# Tuning a nanobody against a VOC family protein

A single tryptophan lies in the site studied here, among aromatic, aliphatic and acidic neighbours. The target is a VOC family protein from Planctomycetia, possibly one domain of it, and the binder is a nanobody.

Target sequence: MKKFAHYGAVSAEKKEGMFYLDSIKCWATDPSQDPNMIEYLYFEPDSPMIDLPVAKGGHIAYLVDDIDAKCADKKCFWPPMNVVPNIRIAFFTDENGVVTEYCQID

Starting nanobody: QVKLEESGGGLVQAGGSLRLSCAASGSTDSIYAMGWFRQAPGKEREFVADILRLYGVTYYADSVKGRFTIYRDNYKNTVYLQMNSLKPEDTAVYYCNARDPRTKEEYWGQGTQVTVSS

Predicted starting complex, target first:
Amino acid sequence: MKKFAHYGAVSAEKKEGMFYLDSIKCWATDPSQDPNMIEYLYFEPDSPMIDLPVAKGGHIAYLVDDIDAKCADKKCFWPPMNVVPNIRIAFFTDENGVVTEYCQID
Amino acid sequence: QVKLEESGGGLVQAGGSLRLSCAASGSTDSIYAMGWFRQAPGKEREFVADILRLYGVTYYADSVKGRFTIYRDNYKNTVYLQMNSLKPEDTAVYYCNARDPRTKEEYWGQGTQVTVSS
């Protein structure tokens, strides 16, 4: 299973309504509350992702049912890791240069 | 510290509807999940519904699926439980729950009574 989740966009500043993802030091909005399904992301200067492609430009995200299998043939710049206890995420750049996220919800 | 305040409970006839609210205050920036549990007299607390702040994911107990809807208001840090087609077996104290992944802490409200009469 691979299903569209959201578009991610990098914000230059923290915005009202954002919540904090401590593991990646990033403030995020809830894309399900956005009319275009956009997740706005503000990465703190000391985020472990600050120098990675996901912190520099937009990305597309998909829900997947087996993130380890789906990422086995990918060059993930962020391997499958928990962002919160029951959600793992991974990032890679596809063959066309599109920054892509896979997300598994347990 | 996170404080949860439930409201919206009351007495309703079977087949009726109620909407519960849970307002979160305090250090809420890292709360990734909020939800509802319920406890009838002499019974164990049971899961009702959950909503995650990531990807809009919701979960429901089988006994309420199709009748109850959980949703949240990002700007108010408030979660709602819309309860439709209520049955007498839905009678319980409903508790709001919130979870913080950093501390592994769970936070609970004081509860709001829902009573469904025949």

Every structure and outcome below is a computed prediction, untested by experiment. Numbering is sequential along each chain and follows no antibody scheme. Mutations are always in the nanobody, and target residues are labelled as such. Each trial is compared with the parent sequence, the best design so far.

## Trial 1

If Asp29Leu and Arg53Ala were the only differences from the parent sequence, would binding remain the same?

Result: No, it is predicted to decrease. In CDR1, Asp29 forms a backbone hydrogen bond with target Tyr20 and rests against target Trp27. In CDR2, Arg53 lies against target Phe19. The variant cannot be placed reliably, and either mutation could be responsible.

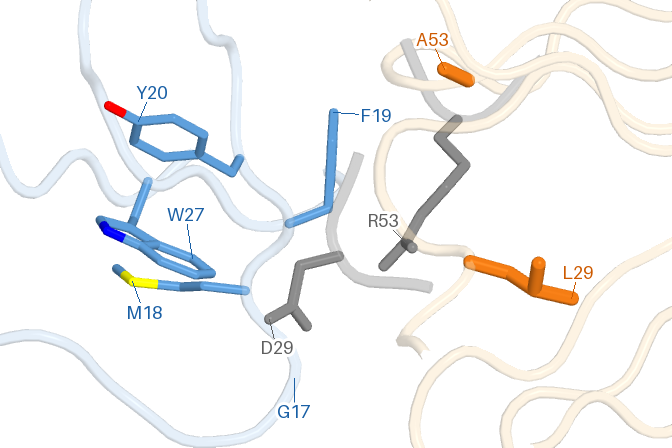
Asp29Leu and Arg53Ala laid onto the parent's pose near target Phe19, Tyr20 and Trp27, with old side chains gray, new ones orange and target residues blue. In every panel, a dashed line is a polar contact in that particular model; the discussion ignores those that don't recur across predictions.

## Trial 2

Would Arg102Lys be a gain or a loss for binding?

Result: A predicted gain. In CDR3, Arg102 touches target Asp22. Lysine keeps that contact and adds a salt bridge, perhaps because its charge is better placed. Lys102 is carried forward.

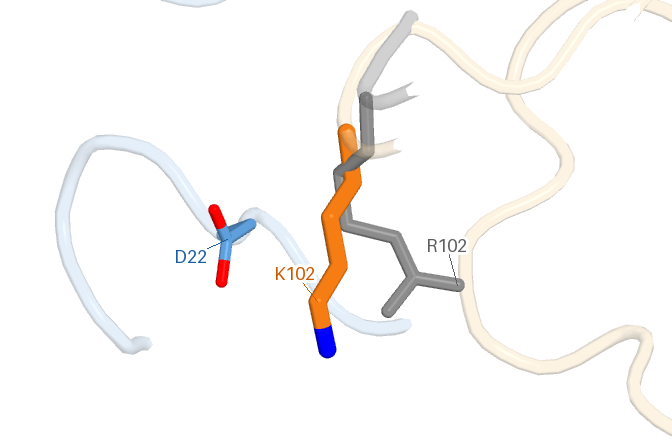
Arg102Lys beside target Asp22.

## Trial 3

Is Tyr55Leu with Pro101Ser a neutral change for binding?

Result: No, it is predicted to be beneficial. In CDR2, Leu55 retains tyrosine's nonpolar contacts with target Ile87, Cys103 and Ile105, but loses target His6 and a hydrogen bond to target Glu101. In CDR3, position 101 leaves target Val84 and Pro85. Serine, which unlike proline can donate hydrogen bonds, now bonds to the backbone of target Tyr20 and Asp22 and touches target Leu21. Both mutations are carried forward.

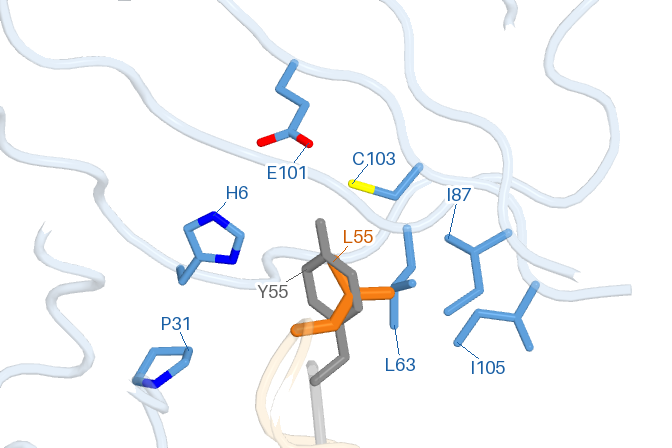
Tyr55Leu among target His6, Ile87, Glu101, Cys103 and Ile105.

## Trial 4

With Asp29Met and Gly56Pro, would binding remain the same?

Result: No, it is predicted to decrease sharply, and no dependable pose emerges. Methionine replaces the aspartate beside target Trp27. Proline replaces a CDR2 glycine that grazes target Asp30, Pro31 and Ser32. It may distort the loop, though the two effects cannot be separated.

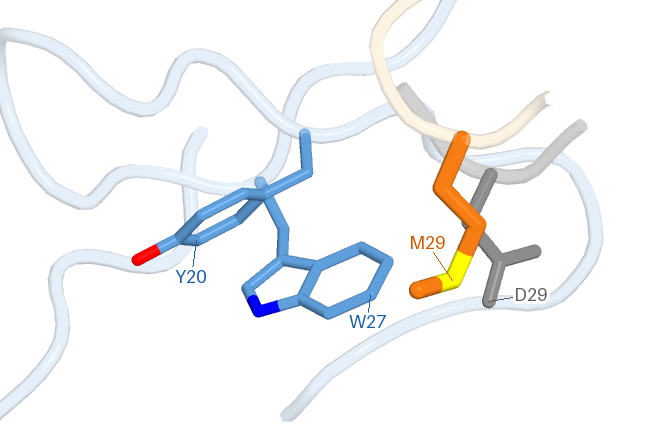
Asp29Met near target Tyr20 and Trp27.

## Trial 5

Would Asp29Ser with Leu54Phe be a gain or a loss?

Result: A predicted loss. Ser29 preserves aspartate's contacts. In CDR2, Leu54 nestles among target Phe19, Leu21, Val84 and Ile87, and phenylalanine additionally reaches target Val83. However, Arg53 loses a hydrogen bond to the backbone of target Gly17, so the larger ring may be displacing its neighbour.

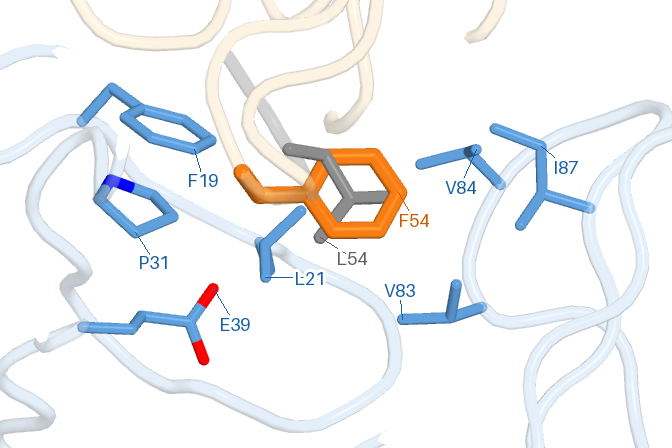
Leu54Phe among target Phe19, Leu21, Val83, Val84 and Ile87.

## Trial 6

Is Tyr32Val neutral as far as binding goes?

Result: No, it is predicted to be detrimental. Tyr32 in CDR1 spans target Phe19, Val84 and Pro85, whereas valine only brushes target Phe19 and Tyr20. Contacts shift elsewhere, including a new salt bridge from Asp29 to target Lys14, but apparently cannot replace the ring's broad surface.

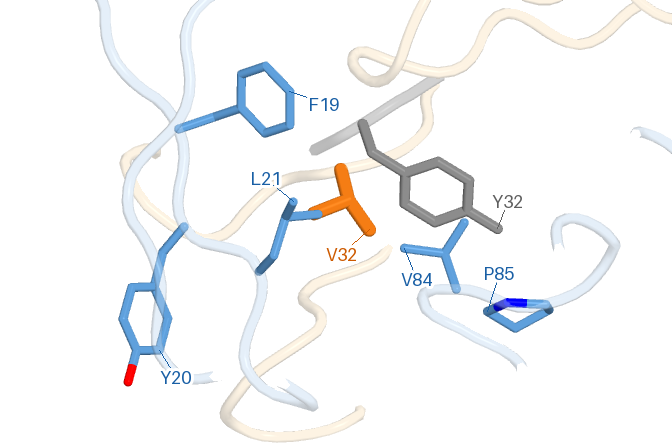
Tyr32Val near target Phe19, Tyr20, Val84 and Pro85.

## Trial 7

If Asp29Pro and Leu54Thr were the only differences, would binding remain the same?

Result: Yes, the prediction is about the same. Pro29 keeps aspartate's contacts and also leans on target Tyr20. The smaller, more polar Thr54 retains only target Ile87. New hydrogen bonds, from Gly56 to target Asp30 and from Tyr59 to target Asp106, may compensate. The parent sequence stays.

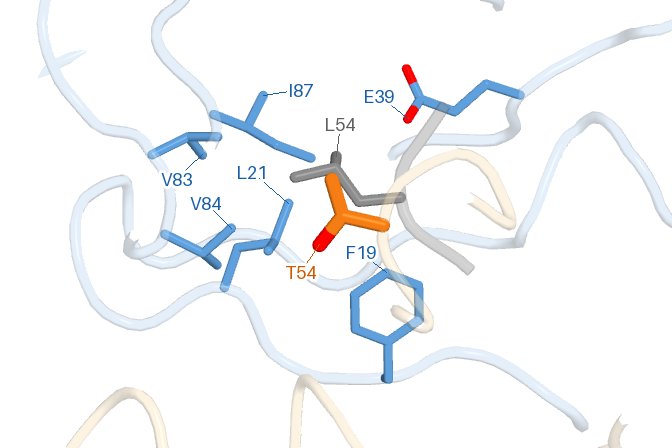
Leu54Thr near target Phe19, Leu21, Val84 and Ile87.

## Trial 8

Would Ile31Val with Lys104Met be a gain or a loss?

Result: A large predicted loss. In the parent sequence, Ile31 of CDR1 skims target Phe19, and Lys104 of CDR3 lies against target Pro85. The variant has no reliable placement, which these modest contacts do not explain.

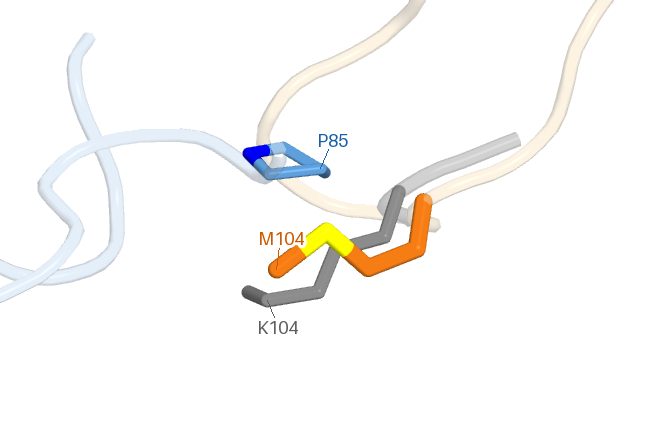
Lys104Met near target Pro85.

## Trial 9

Is Ser30Tyr with Ser101Arg a neutral change?

Result: No, it is predicted to be strongly detrimental. Ser30 in CDR1 lightly touches target Tyr20, while Ser101 bonds to the target backbone nearby. Both replacements are much bulkier, and the complex cannot be modelled with confidence. Crowding at either position is plausible.

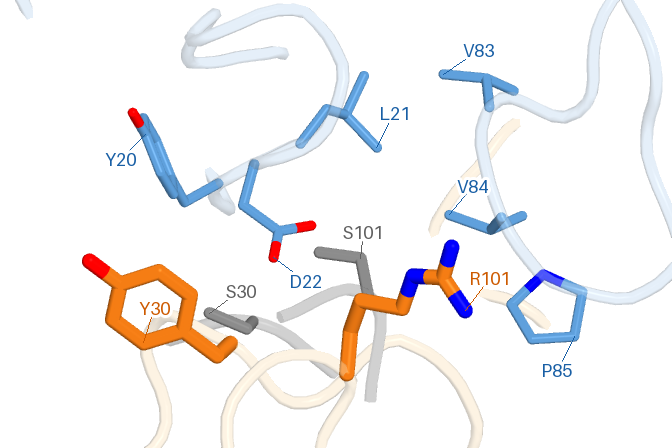
Ser30Tyr and Ser101Arg near target Tyr20, Leu21 and Asp22.

## Trial 10

With Leu55Tyr and Lys102Arg, would binding remain the same?

Result: Yes, it is predicted to stay about level. Tyr55 regains target His6 and the hydrogen bond to target Glu101, trading target Ile87 for Leu63. Arg102 touches target Tyr20 as well as Asp22. The parent sequence stays. This variant is the starting design plus Pro101Ser alone, which suggests that serine supplies much of the progress so far.

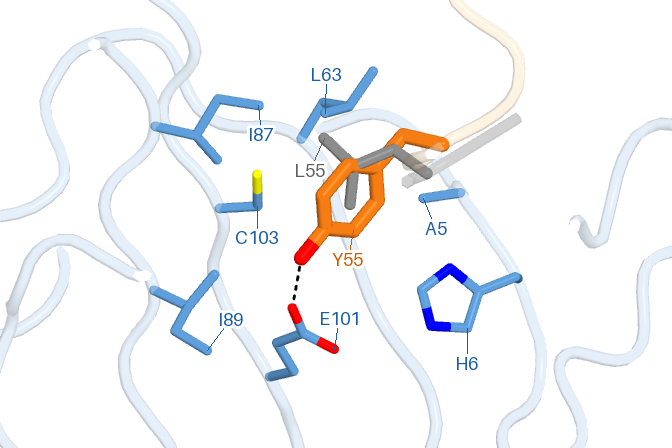
Leu55Tyr among target His6, Leu63, Glu101 and Cys103.

## Trial 11

Would Lys102Tyr be a gain or a loss?

Result: A predicted loss. Tyrosine keeps the contact with target Asp22 and adds target Tyr20, but is uncharged. A positive side chain probably suits this acidic neighbour better.

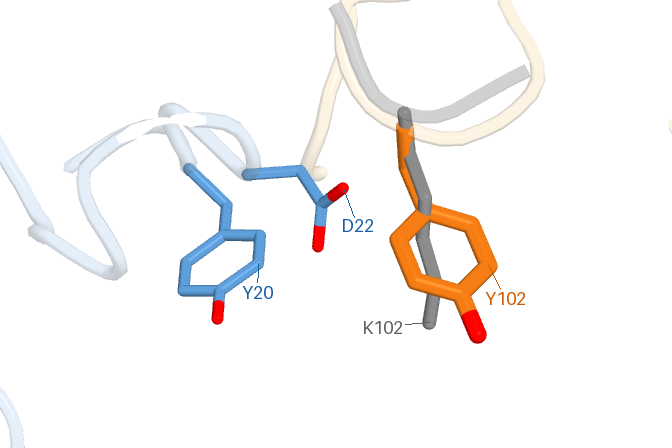
Lys102Tyr beside target Tyr20 and Asp22.

## Trial 12

Is Leu52Ile neutral for binding?

Result: No, it is predicted to be beneficial. Leu52 in CDR2 sits against target Ile87, while isoleucine only grazes target Ile87 and Ile105. Leu54 also loses target Val84, and framework Asn74 loses target Gln33. The contacts do not explain the gain, though branching nearer the backbone might steady the loop. Ile52 is carried forward.

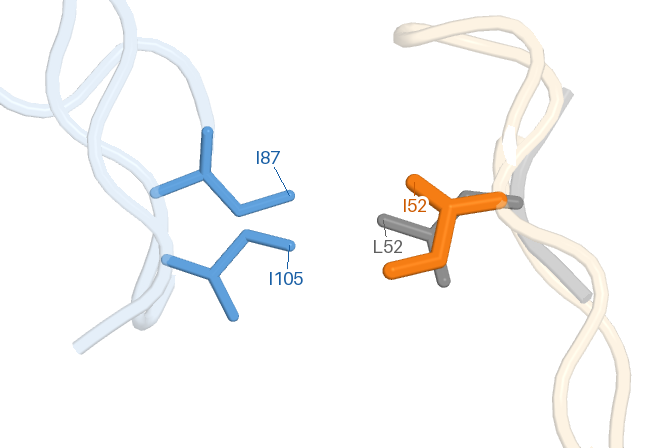
Leu52Ile near target Ile87 and Ile105.

## Trial 13

If Ile52Leu and Lys102Arg were the only differences, would binding remain the same?

Result: No, it is predicted to decrease. Leu52 brushes target Asp30 and Ile87 but no longer Ile105, and Arg102 adds target Tyr20. Arg72 gains a salt bridge to target Asp30 as Arg53 loses contact with it. Given trial 12, removing isoleucine is the likelier cause.

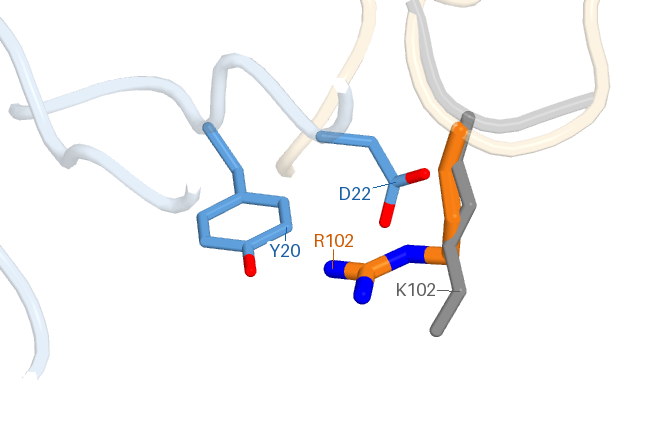
Lys102Arg beside target Tyr20 and Asp22.

## Trial 14

Would Tyr59Arg with Lys102Arg be a gain or a loss?

Result: A predicted gain. Tyr59 in CDR2 has no lasting contact in this parent sequence, whereas arginine's long side chain lies against target Ile105. Arg102 again touches target Tyr20 and Asp22, and the Leu55 backbone gains a hydrogen bond to target His6. Neither mutation can be credited alone, and both are carried forward.

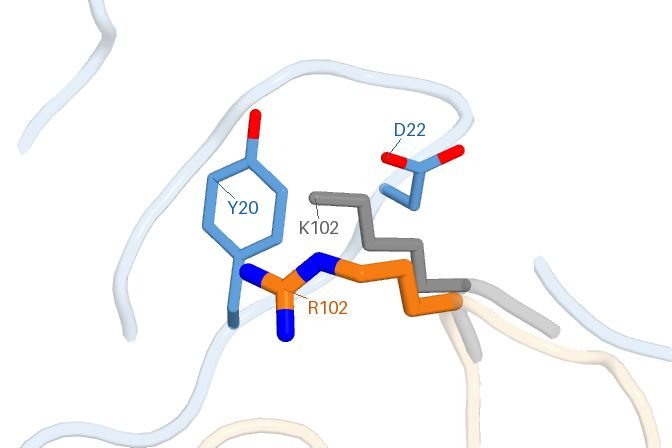
Lys102Arg with target Tyr20 and Asp22.

## Trial 15

Is Asp29Pro with Leu54Phe a neutral change?

Result: No, it is predicted to be detrimental. Pro29 preserves aspartate's contacts. Phe54 again adds target Val83, but Tyr32 loses target Phe19. Both Phe54 variants fare worse, hinting at crowding, although both also alter position 29.

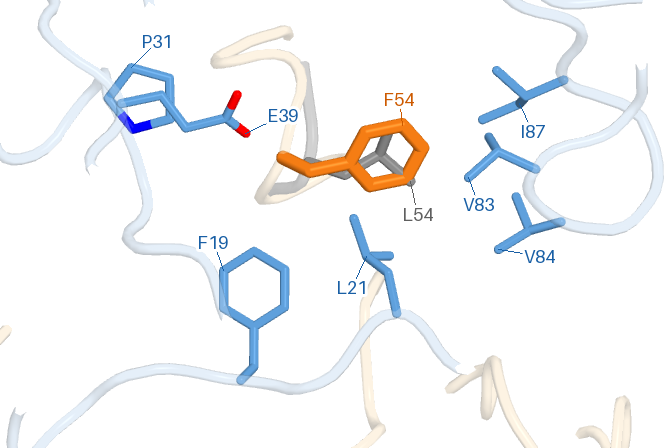
Leu54Phe near target Phe19, Val83, Val84 and Ile87.

## Trial 16

With Tyr32Met alone, would binding remain the same?

Result: No, it is predicted to decrease sharply. Tyr32 covers target Phe19 and Val84, and the methionine variant yields no trustworthy pose. Since valine also fares worse, a nonpolar side chain alone seems insufficient, and the ring's shape or its hydroxyl may matter.

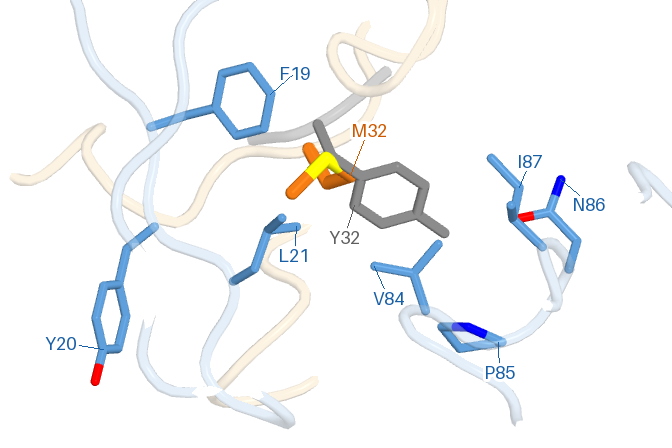
Tyr32Met near target Phe19, Val84 and Pro85.

## What this target wants

The best design comes from trial 14. It carries Leu52Ile, Tyr55Leu, Tyr59Arg and Pro101Ser, with position 102 back to arginine. Its interface is modelled with confidence, and its predicted binding is far better than the starting design's.

Final nanobody: QVKLEESGGGLVQAGGSLRLSCAASGSTDSIYAMGWFRQAPGKEREFVADIIRLLGVTRYADSVKGRFTIYRDNYKNTVYLQMNSLKPEDTAVYYCNARDSRTKEEYWGQGTQVTVSS

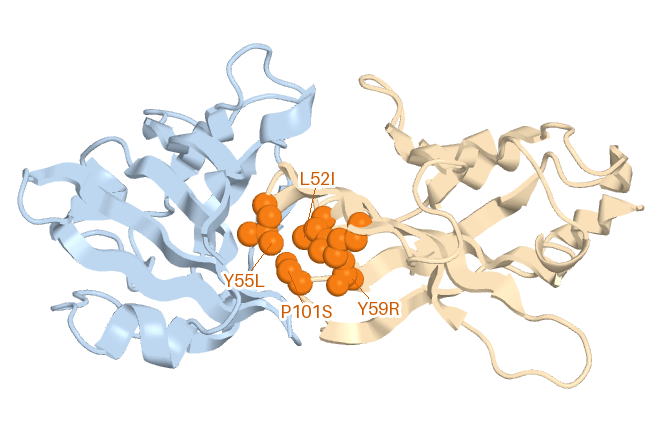
The final complex, with the target pale blue, the nanobody pale orange and side chains that differ from the start as orange spheres.

The predictions favor nonpolar coverage of target Phe19, Leu21, Val84, Ile87, Cys103 and Ile105. This comes from tyrosine at nanobody position 32, isoleucine at 52 and leucine at 54 and 55, although tyrosine also appears workable at 55. Arg53 and Arg59 flank that patch.

Along target Tyr20 to Asp22, the predictions favor a backbone hydrogen bond from position 29, a small hydrogen-bonding serine at 101, and lysine or arginine at 102.

They disfavor valine or methionine at 32 and tyrosine at 102. Paired mutations also suggest, less firmly, avoiding long nonpolar side chains at 29, phenylalanine at 54, proline at 56, bulk at 30 or 101, and the combination of Val31 and Met104.